# Minibinder edits against a bacterial DUF2442 domain-containing protein

Target sequence: MGTLTADLIPLAASVHCSDDELVVSLKDGRTISVPLAWFPRLAHAAQSARTNYEILGNGEGIHWPDLDEDISIIGLLAGRASVEYNQRGSRLSPAADR

Starting binder sequence: PSIADLFALLARLGRLIRELRKKAPRSKELRNSRRFYRKFGRIIDAMAKGELDEPRSFIYQLLLHMIAKVEAAIAA

Structure prediction before any mutation:
């Protein structure tokens, strides 16, 4: 059950979407890059919607108001993609919508 | 914030969404807030079951952010 405290939580300083990657620069100097396809709402969005984001929780997460997409930095470092991608890329649900 | 605190904010958002529906039933703010409400209801439920470990403070701030947006839309 160990959970990171606020002093250990990695924090976003800025975000950039290229054609293929979501790139997050952290306040501690690291950069995380993950496939943009992990977040279909971002992957299919116009550039104006991708650039319209807000960093919340003093960097704990990122919110895109036009896309209703929210990404926590802890989740990103743990390798978590969106629910939409996980359902599309793996058979976690018994179901019909894939 | 506790999981109960998150559910309390979600319930408050639900009440505000009903107010917004009366005042601006065709607004994009209503559509967006309803979508948010459904999404975060599922997220908080998953957190309560131990299936998701999102930072509670981040979720709390997202809920406060949406509440403020809906309050502003009601007042407009």

All structures and binding outcomes here are computed predictions, not measurements.

## Helix 3 and its neighbours

Do the binder edits Ser57→Asn and His65→Arg favour predicted binding or disfavour it? They strongly favour it, and both are kept. His65 hydrogen-bonds to target Glu54, whereas Arg65 forms a salt bridge with it and rests against target Leu56. Asn57 gives up serine's hydrogen bond to target Glu60. The new charge pair is a plausible source of the gain, though neither edit is tested alone.

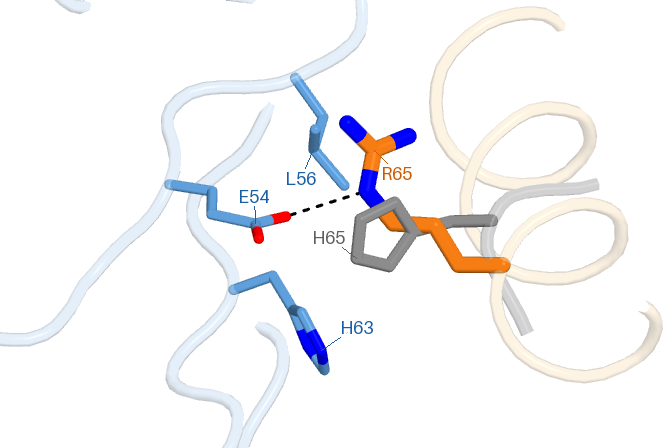
His65→Arg, with the old side chain gray, the new one orange and target Glu54, Leu56 and His63 blue. Throughout, dashed lines are the polar contacts of just the one model drawn; a bond that most other predictions lack is treated as absent in the text.

Is the mutant with Phe40→Lys and Arg65→Trp predicted to bind worse than the best design so far? Yes, far worse. It cannot be placed reliably on the target, so its contacts are unknown. The edits remove the ring lying against target Asp70 and the charge paired with target Glu54, and either loss could matter.

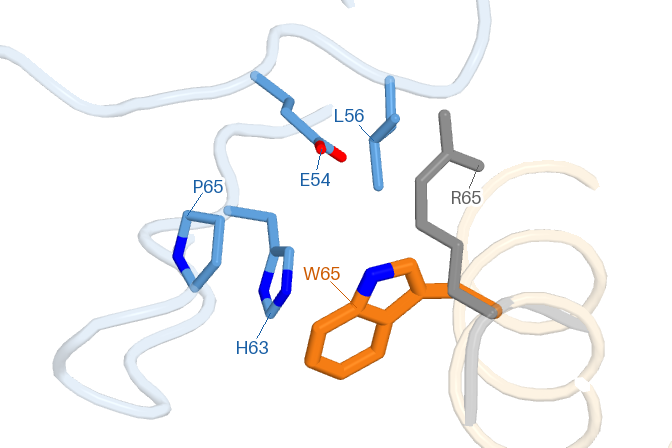
Arg65→Trp overlaid on the earlier pose, with target Glu54, Leu56, His63 and Pro65.

Does the mutant with Glu54→Ala and Asn57→Ala outperform the best design so far in modelled binding? No, it underperforms. The binder's Glu54, in a loop, hydrogen-bonds to target Ser72 and pairs with target Arg80, and alanine does neither. That loss seems to outweigh a backbone hydrogen bond from Ala57 to target Glu60.

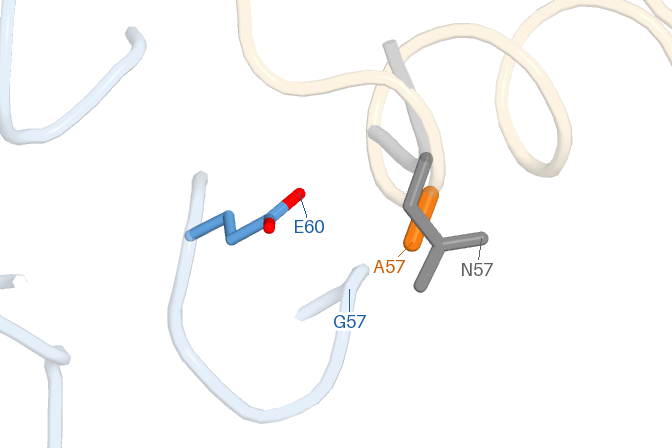
Asn57→Ala beside target Gly57 and Glu60.

Is the mutant with Asn57→Phe and Met66→Lys worth synthesizing for tighter binding? Likely so: it is predicted to bind better, and both edits carry forward. Phe57 lies against target Gly57, which asparagine only grazes and whose lack of a side chain leaves room for a ring. Lys66 forms a salt bridge with target Asp68, where methionine has no lasting contact. Binder Arg35 also gains a pairing with target Glu84.

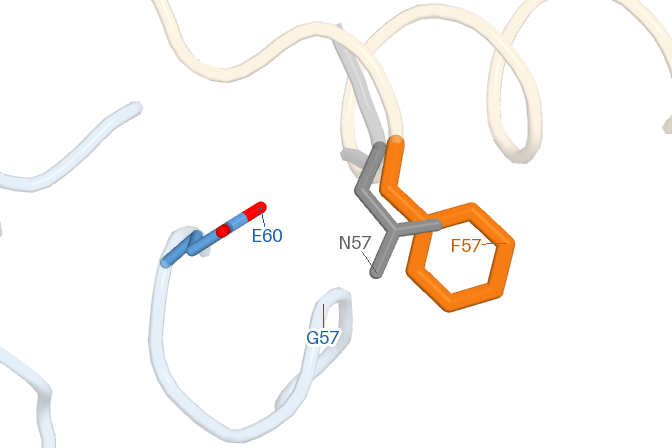
Asn57→Phe beside target Gly57 and Glu60.

Do Phe40→Tyr and Leu62→Asn favour computed binding or disfavour it? Neither, it seems, and they are not kept. Both new side chains hydrogen-bond to target Asp70, but leucine's packing against target Leu56, His63 and Asp70 disappears, and binder Arg65 shifts from Leu56 to His63. Polar gains may roughly cancel nonpolar losses.

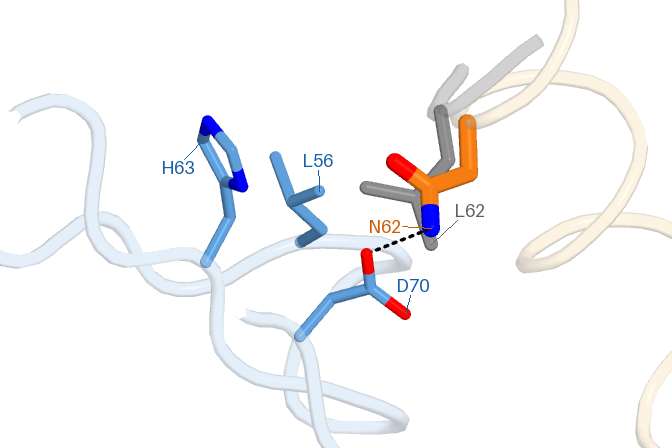
Leu62→Asn among target Leu56, His63 and Asp70.

## The loop and the target's strands

Is the mutant with Glu54→Lys and Phe58→Leu expected to bind worse than the best design so far? Yes, much worse, and no dependable binding arrangement emerges. Phe58 normally nestles among target Leu56, Glu60, Gly61, Ile62, Ile71 and Ser72, a surface that the smaller leucine may cover poorly. Lys54 would also bring a positive charge toward target Arg80.

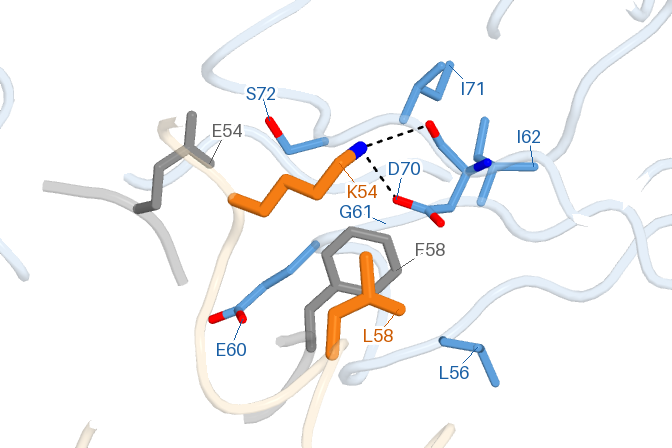
Phe58→Leu and Glu54→Lys, with target Leu56, Glu60, Ile71 and Ser72.

Does the mutant with Asn32→Arg and Glu54→Leu outperform the best design so far? No, its predicted binding falls far short. Arg32 trades asparagine's hydrogen bonds with target Arg41 and Asp68 for one to the target's Asp66 backbone. Leu54 only brushes target Ser72 and cannot pair with Arg80. Binder Arg35 and Phe40 also lose contacts, suggesting that helix 2 is unsettled.

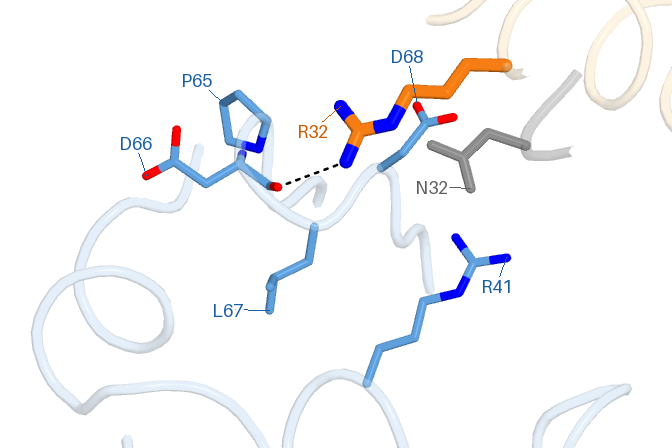
Asn32→Arg near target Arg41, Asp66 and Asp68.

Would Phe58→Pro with Leu62→Lys be worth making for tighter binding? No, it is predicted to bind far worse. Its position on the target is uncertain, so only general chemistry offers reasons: proline removes the aromatic ring and may distort helix 3, while lysine puts a charge where leucine meets target Leu56.

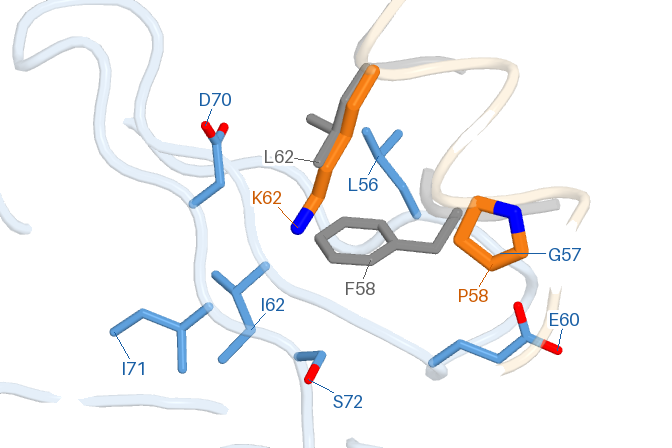
Phe58→Pro and Leu62→Lys overlaid on the earlier pose, with target Leu56, Glu60, Asp70 and Ile71.

## Helices 2 and 3

Do Arg35→His and Glu54→Thr favour modelled binding or disfavour it? They disfavour it. Arg35 forms salt bridges with target Glu69 and Glu84 despite the like charge of nearby target Arg41, while the shorter histidine holds no stable contact. Thr54 merely skims target Ser72 and Arg80. Binder Asp53 takes over the pairing with Arg80, apparently without making up the difference.

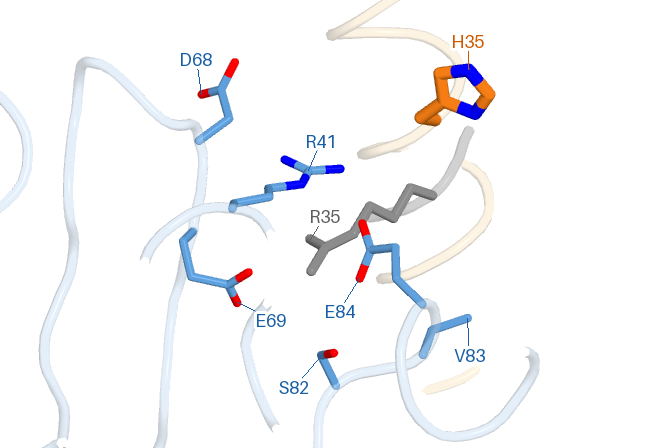
Arg35→His near target Arg41, Glu69 and Glu84.

Is the mutant with Glu29→Asp and Phe58→Ile predicted to bind worse than the best design so far? Yes, by a wide margin. Asp29 escapes the like charge of target Asp68, which should help. However, Ile58 reaches only target Leu56, Gly57 and Glu60, and binder Phe40, Phe57 and Gln61 lose contacts too. A short, branched side chain probably cannot stand in for the flat ring.

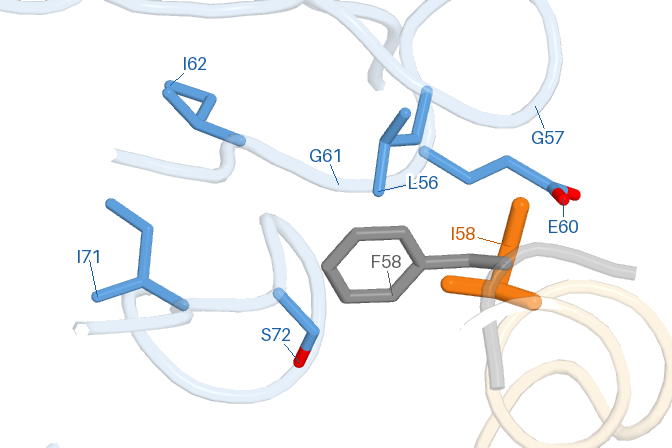
Phe58→Ile with target Leu56, Gly57, Glu60 and Ile71.

Does the mutant with Phe40→Tyr and Gln61→Leu outperform the best design so far in predicted binding? Yes, greatly, and both edits are kept. Tyr40 retains the ring contact with target Asp70 and adds a hydrogen bond to it, while binder Lys39 now touches target Val83. Leu61 loses glutamine's hydrogen bond to the target's Gly57 backbone and only grazes Leu56 and Gly57. These contacts do not fully explain so large a gain, and Tyr40 brings no net benefit when paired with Asn62, so the credit stays with the pair.

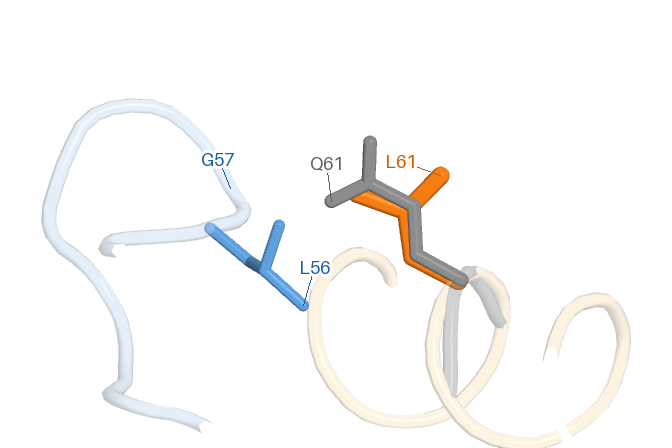
Gln61→Leu beside target Leu56 and Gly57.

## Around target Arg80 and Glu84

Is the mutant with Arg35→Tyr and Glu54→Asp worth synthesizing for tighter binding? No, it is expected to bind far worse. Asp54 preserves the links to target Ser72 and Arg80. Tyr35 leans on target Val83 and Glu84 but cannot form arginine's salt bridges, making the missing positive charge the likelier cause.

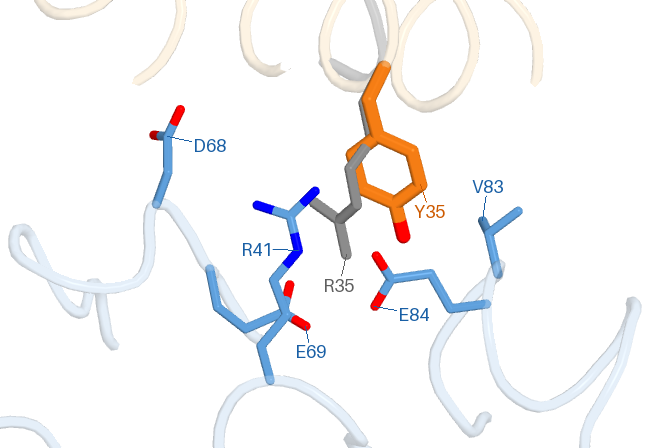
Arg35→Tyr near target Glu69, Val83 and Glu84.

Do Leu52→Asp and Glu54→Asp favour predicted binding or disfavour it? Apparently neither, so the best design so far stands. Asp52 replaces leucine's packing against target Arg80 with a salt bridge, and Asp54 again keeps glutamate's partners. Binder Ile43 gains contact with Arg80 as binder Pro55 leaves target Ser72. The shorter acid seems tolerable here, adding to the suspicion about Tyr35 in the previous mutant.

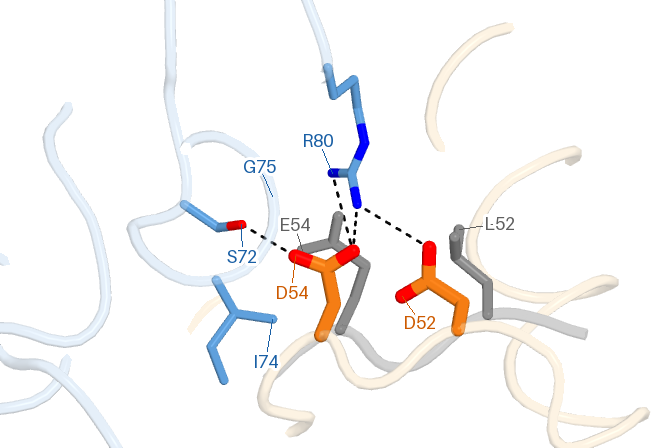
Glu54→Asp and Leu52→Asp near target Ser72, Ile74 and Arg80.

## From target Leu56 to Asp70

Is the mutant with Lys39→Leu and Phe58→Asn modelled as a worse binder than the best design so far? Yes, far worse, and it sits differently on the target. Lysine's salt bridges to target Glu69 and Asp70 vanish along with the broad packing of Phe58. Leu39 now meets target Glu60 and Gly61, and Asn58 hydrogen-bonds to target Glu54, suggesting that too little remains to hold the original arrangement.

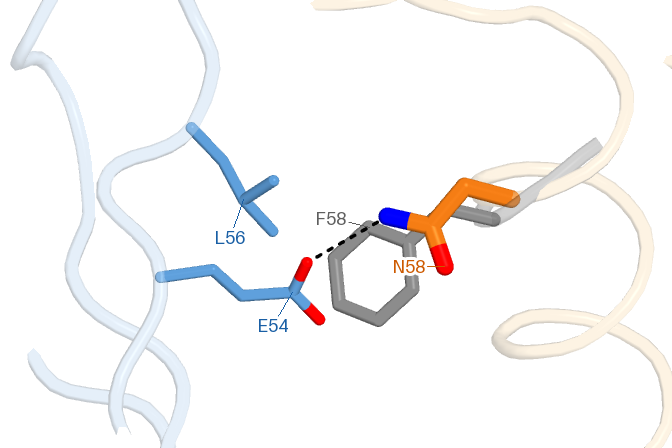
Phe58→Asn, with the old binder overlaid on the new pose, near target Glu54 and Leu56.

Does the mutant with Arg35→Tyr and Phe58→Tyr outperform the best design so far? No, its computed binding is much poorer. Tyr35 again lacks the salt bridges, and Tyr58 loses touch with target Leu56, Ile62 and Ile71. Binder Lys39 loses its salt bridge to target Asp70 and Tyr40 lets go of that residue, so the damage seems to spread beyond the edited positions.

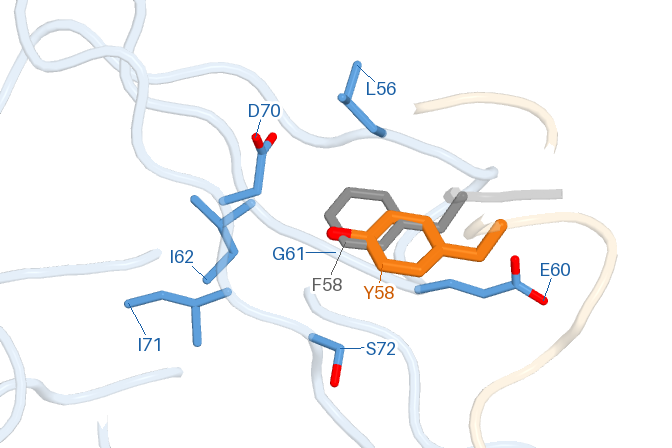
Phe58→Tyr with target Leu56, Glu60, Gly61 and Ser72.

Would Leu61→Gln with Leu62→Ala be worth making for tighter binding? No, predicted binding drops sharply. Gln61 recovers its hydrogen bond to the target's Gly57 backbone, but where Leu62 presses against target His63 and Asp70, alanine scarcely reaches Asp70. Binder Tyr40's contacts and Lys39's salt bridge with Asp70 also disappear, so a larger side chain at position 62 may support that cluster.

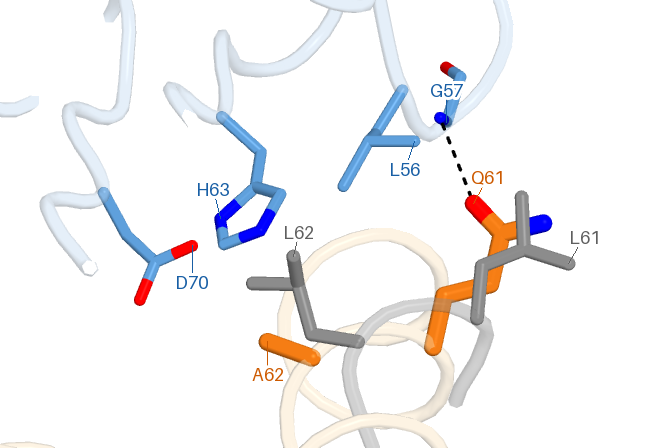
Leu62→Ala and Leu61→Gln with target Leu56, Gly57, His63 and Asp70.

Do Leu52→Phe and Phe58→Tyr favour modelled binding or disfavour it? They disfavour it. Phe52 rests on target Arg80 as leucine does. Tyr58 keeps most of phenylalanine's packing and adds hydrogen bonds to the backbone of target Ile62 and Ile71. The contacts do not clearly explain the decline, though burying a hydroxyl may cost more than those bonds repay.

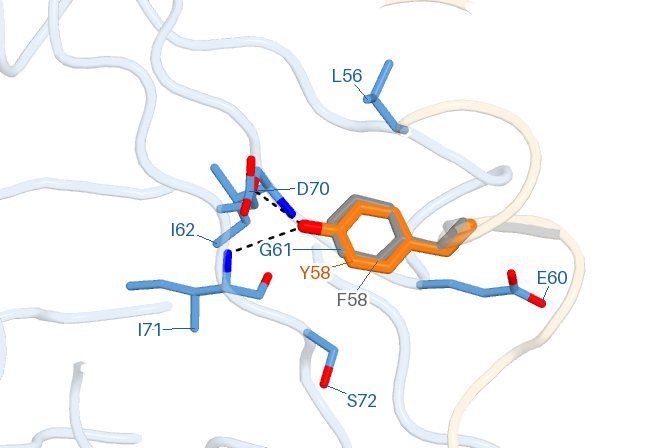
Phe58→Tyr with target Leu56, Ile62, Ile71 and Ser72.

## The whole interface

The best design overall carries Phe40→Tyr, Ser57→Phe, Gln61→Leu, His65→Arg and Met66→Lys, and is predicted to bind far better than the start.

Its sequence: PSIADLFALLARLGRLIRELRKKAPRSKELRNSRRFYRKYGRIIDAMAKGELDEPRFFIYLLLLRKIAKVEAAIAA

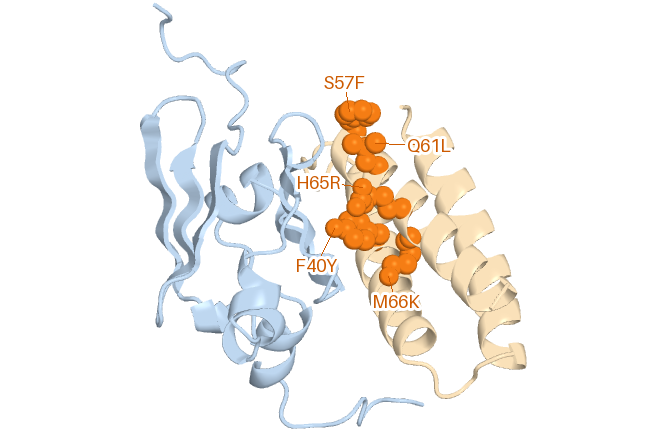
The final complex, with the target pale blue, the binder pale orange and side chains that differ from the start as orange spheres.

The predictions favour a nonpolar centre on the binder's helix 3. Phe58 spans the target's strands, and every mutant replacing it fares worse, although each carries a second edit. Beside it, Leu62 covers target His63 and Asp70, while Phe57 and Leu61, near target Gly57, each belong to a favourable pair of edits.

Around that centre, the predictions favour complementary polar groups. Binder Arg35 meets target Glu69 and Glu84, Lys39 meets target Glu69 and Asp70, Arg65 meets target Glu54, and Lys66 meets target Asp68. Tyr40 offers target Asp70 both a ring and a hydrogen bond. In the binder's loop, position 54 suits an acid facing target Ser72 and Arg80, either glutamate or, at least alongside Asp52, aspartate.

The edits to avoid, by the same predictions, are those that replace binder Phe58, even with tyrosine, shrink Leu62 to alanine, remove the acid at position 54, or strip the positive charge from positions 35, 39 or 65.